The site on the FMN reductase (NADH) RutF from Pseudomonadota poses a mixed chemical problem. Nonpolar side chains on its strands and on a neighbouring helix offer surface to bury, but among them lie backbone groups and arginines that need polar partners once water is displaced. A binder has to deal with both kinds of surface at once.

Target sequence: MSTSSKLQLKTGSSMPRDNSSSEETLGLNRESFRNAMARLGGAVNVVTTDGPAGRGGFTATAVCSVSDTPPTLLVCLNRSASVYDLVKANGKICVNTLSPGQEDIAAIFGGKTPMTERFAVGTWSESRTGVPVLTNAVINFECSIVHSVEMGTHDVLFCRVLAADVDMTAGGLVYFDRRFHGLAASSPA

Starting binder sequence: MSDDDELFEQFLQRQYMQRTVRRLNARFADGSGTEEEFYEAFAADMAEMGEFMAALRAELSSS

The binder is a 63-residue miniprotein with two helices, both of which meet the target. Each round mutates the best design so far, and mutation positions always refer to the binder. All structures and binding effects described here are inferred by computation, not observed in experiments.

## Round 1: Position 25

The mutation N to V at position 25 replaces a first-helix asparagine that hydrogen-bonds to the backbone of target V66. Predicted affinity decreases, and the starting design stays. Valine only grazes V66 and has no polar side-chain group, so the lost hydrogen bond is the likely cost.

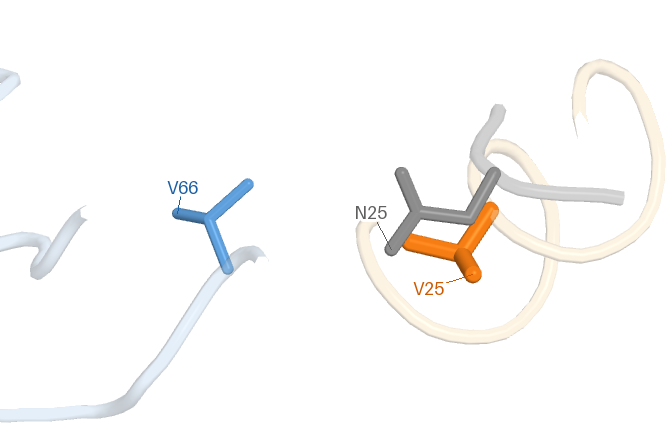
N to V at position 25 beside target V66, with the old side chain gray, the new one orange and target residues blue. Throughout, dashed lines are the polar contacts of just the one model drawn; the text goes by what most predictions agree on, which may be fewer bonds.

## Round 2: Positions 56 and 59

L to N at position 56 and E to A at position 59 alter second-helix residues that have no lasting contact with the target. The modelled interaction is about as strong as before, and neither mutation is kept. The new side chains also find no partner, while binder M49 loses its contact with target M151 at no evident net cost.

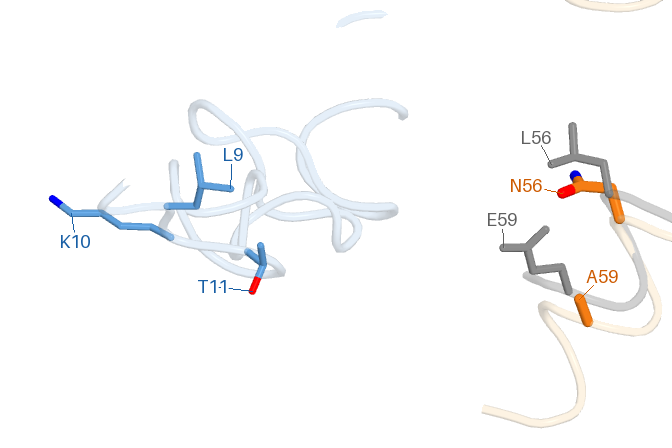
L to N at position 56 and E to A at position 59, with target L9, K10 and T11.

## Round 3: Position 9

E to D at position 9 shortens an acid that just reaches target T153 and H154. Predicted affinity is essentially unchanged, so glutamate stays. Aspartate keeps the charge and still brushes H154, which probably leaves this marginal contact much as it was.

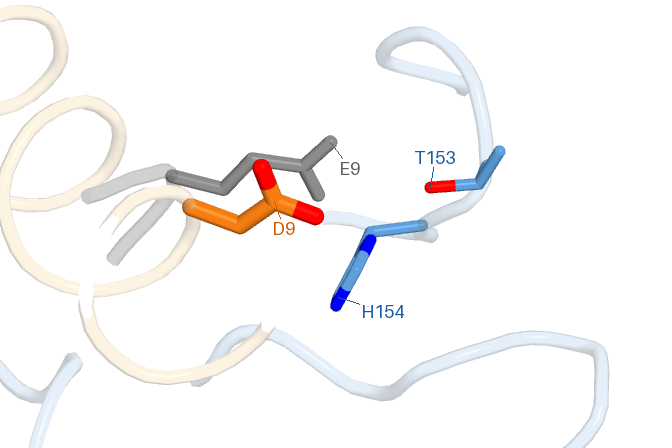
E to D at position 9, with target T153 and H154.

## Round 4: Position 11

F to Y at position 11 adds a hydroxyl to a ring that rests against target M37 and L40. The mutation is expected neither to help nor to hurt, and is set aside. Tyrosine meets the same residues, suggesting that the shared ring does the packing and the hydroxyl adds little.

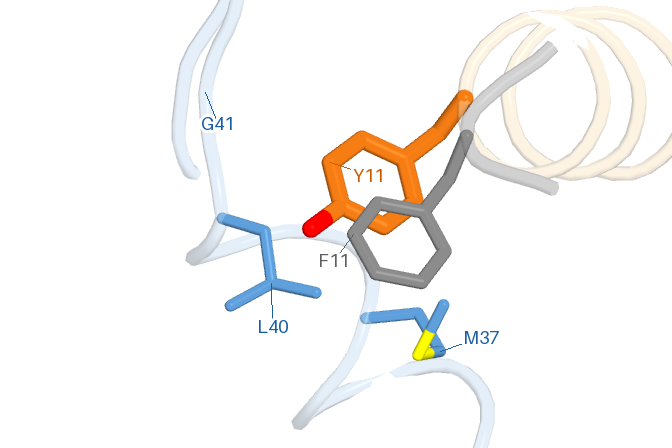
F to Y at position 11, with target M37, L40 and G41.

## Round 5: Position 52

F to I at position 52 removes a second-helix ring that skims target K6 and L7. The variant is predicted to bind about equally well and is not adopted. Isoleucine makes no persistent contact, so the ring's light touch appears to be worth little.

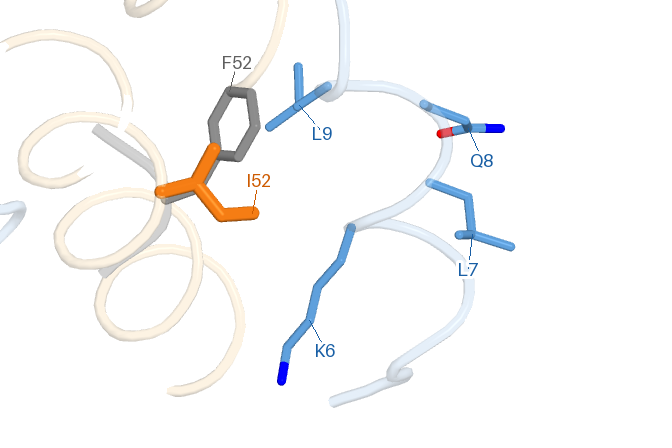
F to I at position 52, with target K6, L7, Q8 and L9.

## Round 6: Position 52 with tyrosine

F to Y at position 52 retains the ring near target K6 and L7 but gives it a polar tip. Predicted affinity holds level, and phenylalanine remains. Tyrosine does not settle against the target, so its hydroxyl presumably finds no useful partner.

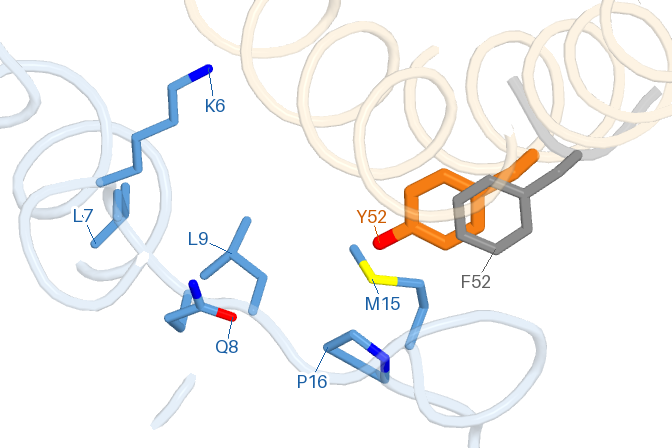
F to Y at position 52, with target K6 to L9, M15 and P16.

## Round 7: Position 13

Q to E at position 13 turns an amide into an acid where the binder lies against target C76, M151 and H154 and hydrogen-bonds to that histidine. The modelled interaction gets weaker, so glutamine stays.

Glutamate keeps these contacts, and binder D4 gains packing against target R178, so the contacts alone do not explain the result. A plausible cause is the cost of stripping water from a charge beside cysteine and methionine.

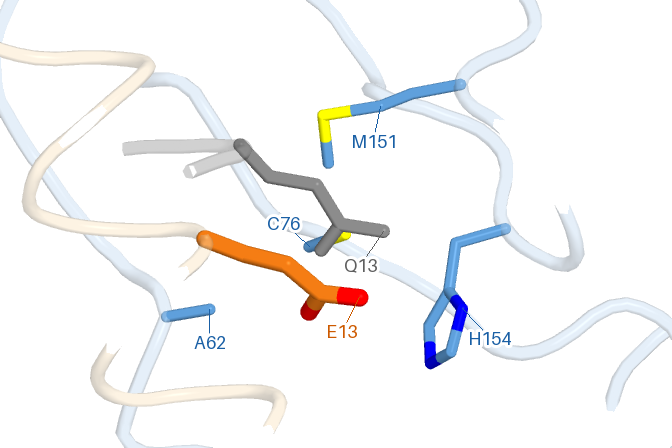
Q to E at position 13, with target A62, C76, M151 and H154.

## Round 8: Positions 17 and 35

This round combines M to F at position 17 with E to I at position 35. Binder M17 nestles among target A62, C64, L74, C76 and V156, while binder E35 forms a salt bridge with target R160. The pair is expected to hurt and is dropped.

Phenylalanine trades target A62 for M151, and isoleucine loses the salt bridge without replacing it. A rigid ring may fit less well than flexible methionine, the missing charge pair may matter, or both.

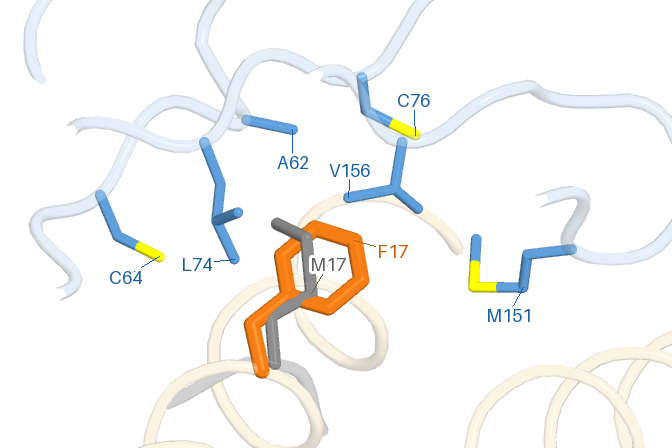
M to F at position 17, with target A62, C64, L74, C76, M151 and V156.

## Round 9: Position 52 with methionine

F to M at position 52 puts a flexible chain in place of the ring that brushes target K6 and L7. The modelled interaction hardly changes, and the starting design is still the best so far. Like isoleucine and tyrosine, methionine forms no stable contact, suggesting that this position contributes little in this design.

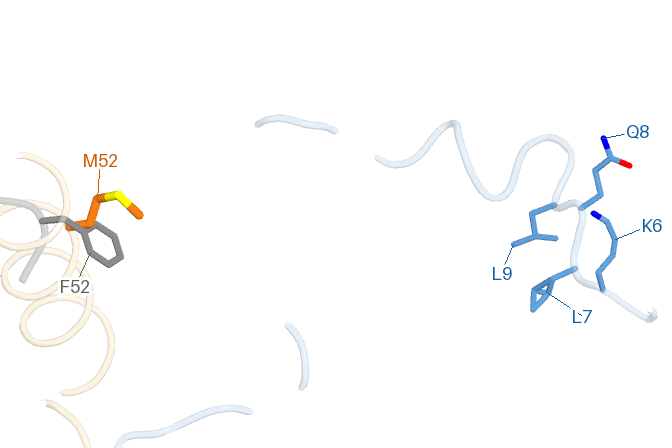
F to M at position 52, with target K6, L7, Q8 and L9.

## Round 10: Position 59

E to W at position 59 replaces an acid near the binder's C-terminus that has no regular partner on the target. Predicted affinity increases, and this becomes the best design so far.

Tryptophan lies against target L28, N29, R30 and F33, where a loop runs into a helix. Alanine here, paired with another mutation in round 2, brings no predicted gain. The benefit therefore probably comes from the surface that the large indole covers, more than from removing the charge.

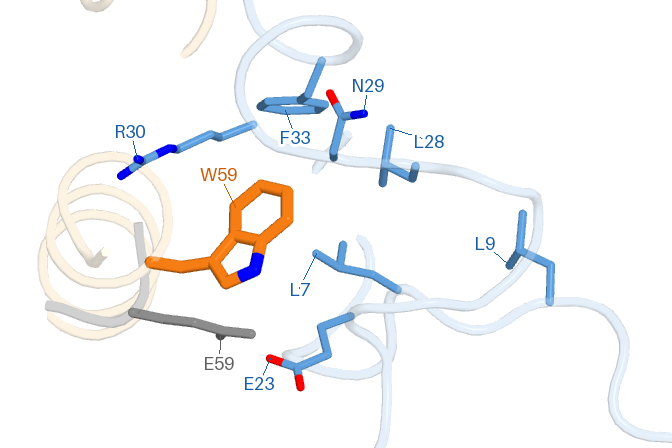
E to W at position 59, with target residues including L28, N29, R30 and F33.

## Round 11: Position 55

A to E at position 55 lengthens and charges a side chain that makes no sustained contact with the target. Predicted affinity stays about the same, and alanine is retained. Glutamate only just reaches target K10 and T11, apparently too loosely for the lysine's opposite charge to matter.

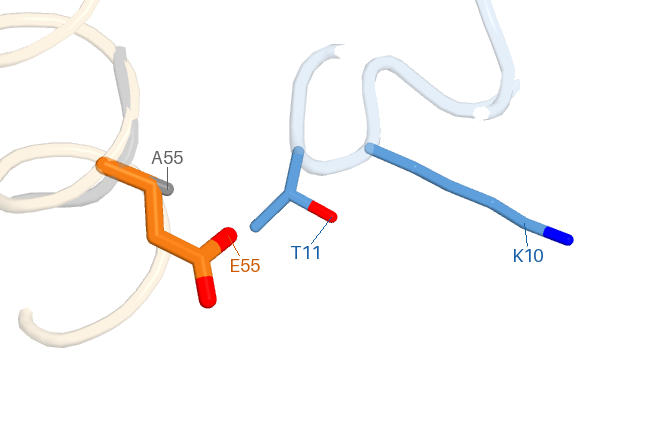
A to E at position 55, with target K10 and T11.

## Round 12: Position 18

Q to Y at position 18 enlarges a residue that leans on target C64. The variant is predicted to bind worse and is discarded.

Tyrosine still meets C64, but other contacts shift. Binder R14, M17 and M46 lose packing against target V63, A62 and V156 respectively, while binder F8 and R14 gain contacts with target F33 and T61. The bulky ring may disturb the seating of the helices without gaining a partner itself.

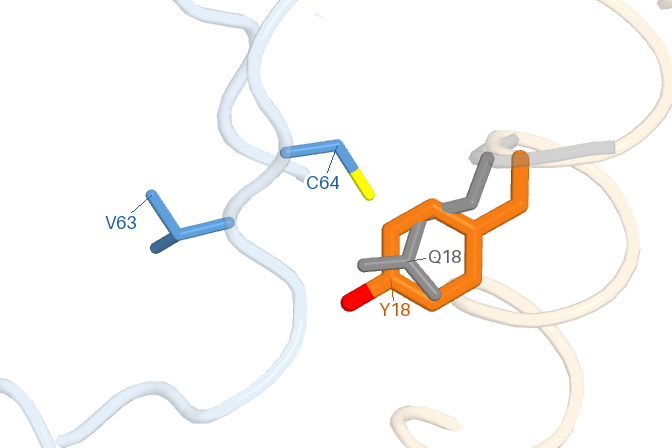
Q to Y at position 18, with target V63 and C64.

## Round 13: Positions 14 and 48

R to N at position 14 comes together with E to P at position 48. Binder R14 hydrogen-bonds to the backbone of target G41 and T61 and touches V63, whereas binder E48 has no settled contact. The modelled interaction gets stronger, and both mutations join W59 in the best design so far.

Asparagine sits against target A62 and hydrogen-bonds to the backbone of V63, while proline stays out of the interface. Binder D4 and the backbone of binder L7 gain hydrogen bonds to target Y175 and T61 respectively. A compact, neutral amide may suit this stretch of backbone better than a long, charged arginine. Proline can bend a helix, however, so neither mutation can take the credit alone.

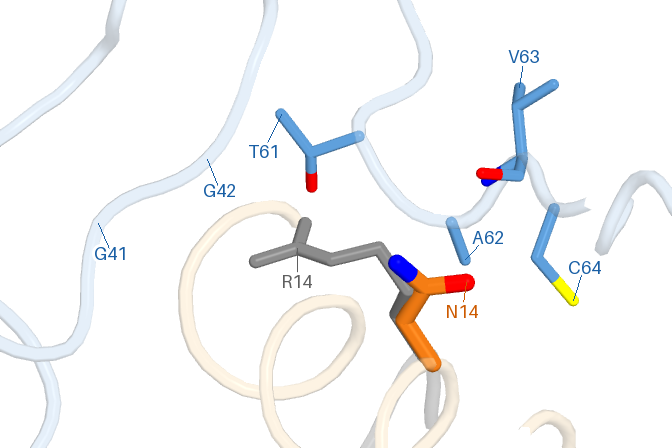
R to N at position 14, with target G41, G42 and T61 to C64.

## Round 14: Position 3

D to F at position 3 replaces an acid at the start of the first helix that touches target G110. The variant is predicted to bind better and becomes the best design so far.

Phenylalanine keeps G110 and also reaches target Y175 and F180. Contacts move elsewhere too: binder L56 now meets target M37, and binder L7 loses its backbone hydrogen bond to target T61. The likeliest source of the gain is a nonpolar ring joining an aromatic patch that aspartate cannot cover.

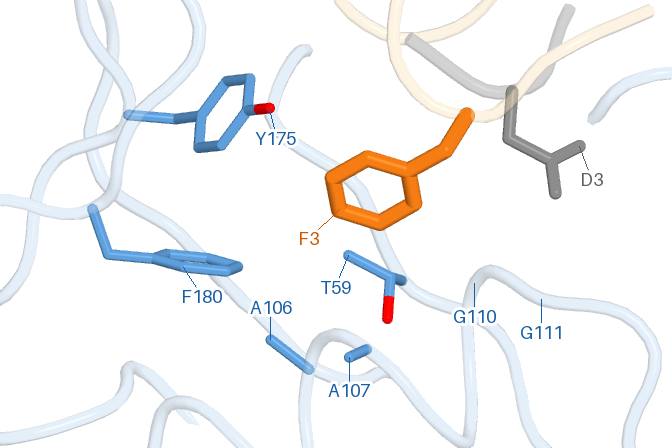
D to F at position 3, with target residues including G110, Y175 and F180.

## Round 15: Positions 11 and 49

F to L at position 11 and M to A at position 49 both shrink nonpolar side chains. Binder F11 now lies against target L40, G41, G42, T61 and Y175, and binder M49 against target M151. Predicted affinity decreases, and neither mutation is kept.

Leucine no longer reaches target G42 or T61, and binder F3 slips from target Y175 toward T59 and A107. Alanine still touches M151. Loss of the ring is a plausible cause, consistent with the tolerance of tyrosine in round 4, but the smaller residue at position 49 may also contribute.

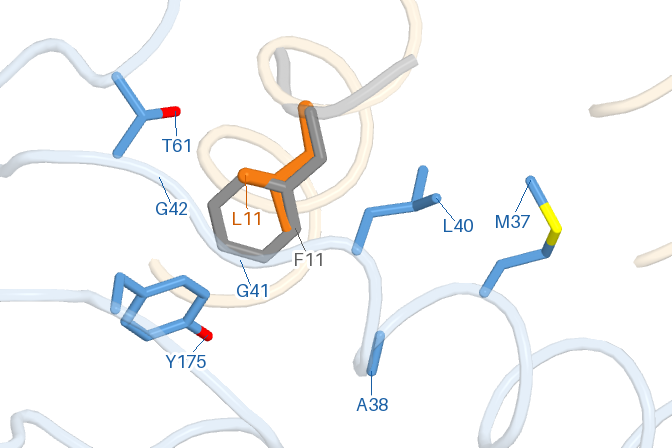
F to L at position 11, with target residues including L40, G41, G42, T61 and Y175.

## What the site asks of a binder

The best design overall comes from round 14. It carries F3, N14, P48 and W59, has a confidently modelled interface, and is predicted to bind far better than the starting design.

Final binder sequence: MSFDDELFEQFLQNQYMQRTVRRLNARFADGSGTEEEFYEAFAADMAPMGEFMAALRAWLSSS

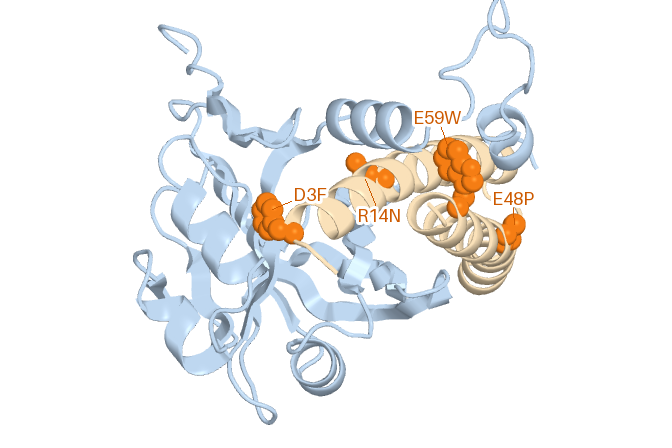
The whole final complex, with the target pale blue, the binder pale orange and side chains that differ from the start as orange spheres.

The predictions favor a nonpolar centre with aromatic anchors near both ends of the binder chain. In the model, binder M17, F38, F42 and M46 cover the target's strands, although only M17 among them is ever varied. A large ring suits position 59, against target L28 to R30 and F33, and phenylalanine suits position 3, against target Y175 and F180. Position 11 accepts either phenylalanine or tyrosine.

At the polar contacts, the predictions favor neutral amides: binder Q13 for target H154, N25 for the backbone of target V66, and N14, tested only alongside P48, for the backbone of target V63. Binder positions 9, 52 and 55 are indifferent to the substitutions tried.

The predictions argue against an acid at position 13, a bulky ring at position 18, and giving up the hydrogen bond at position 25. With less certainty about the individual cause, they also disfavor placing a ring at position 17 while removing the salt bridge at position 35, and shrinking positions 11 and 49 together.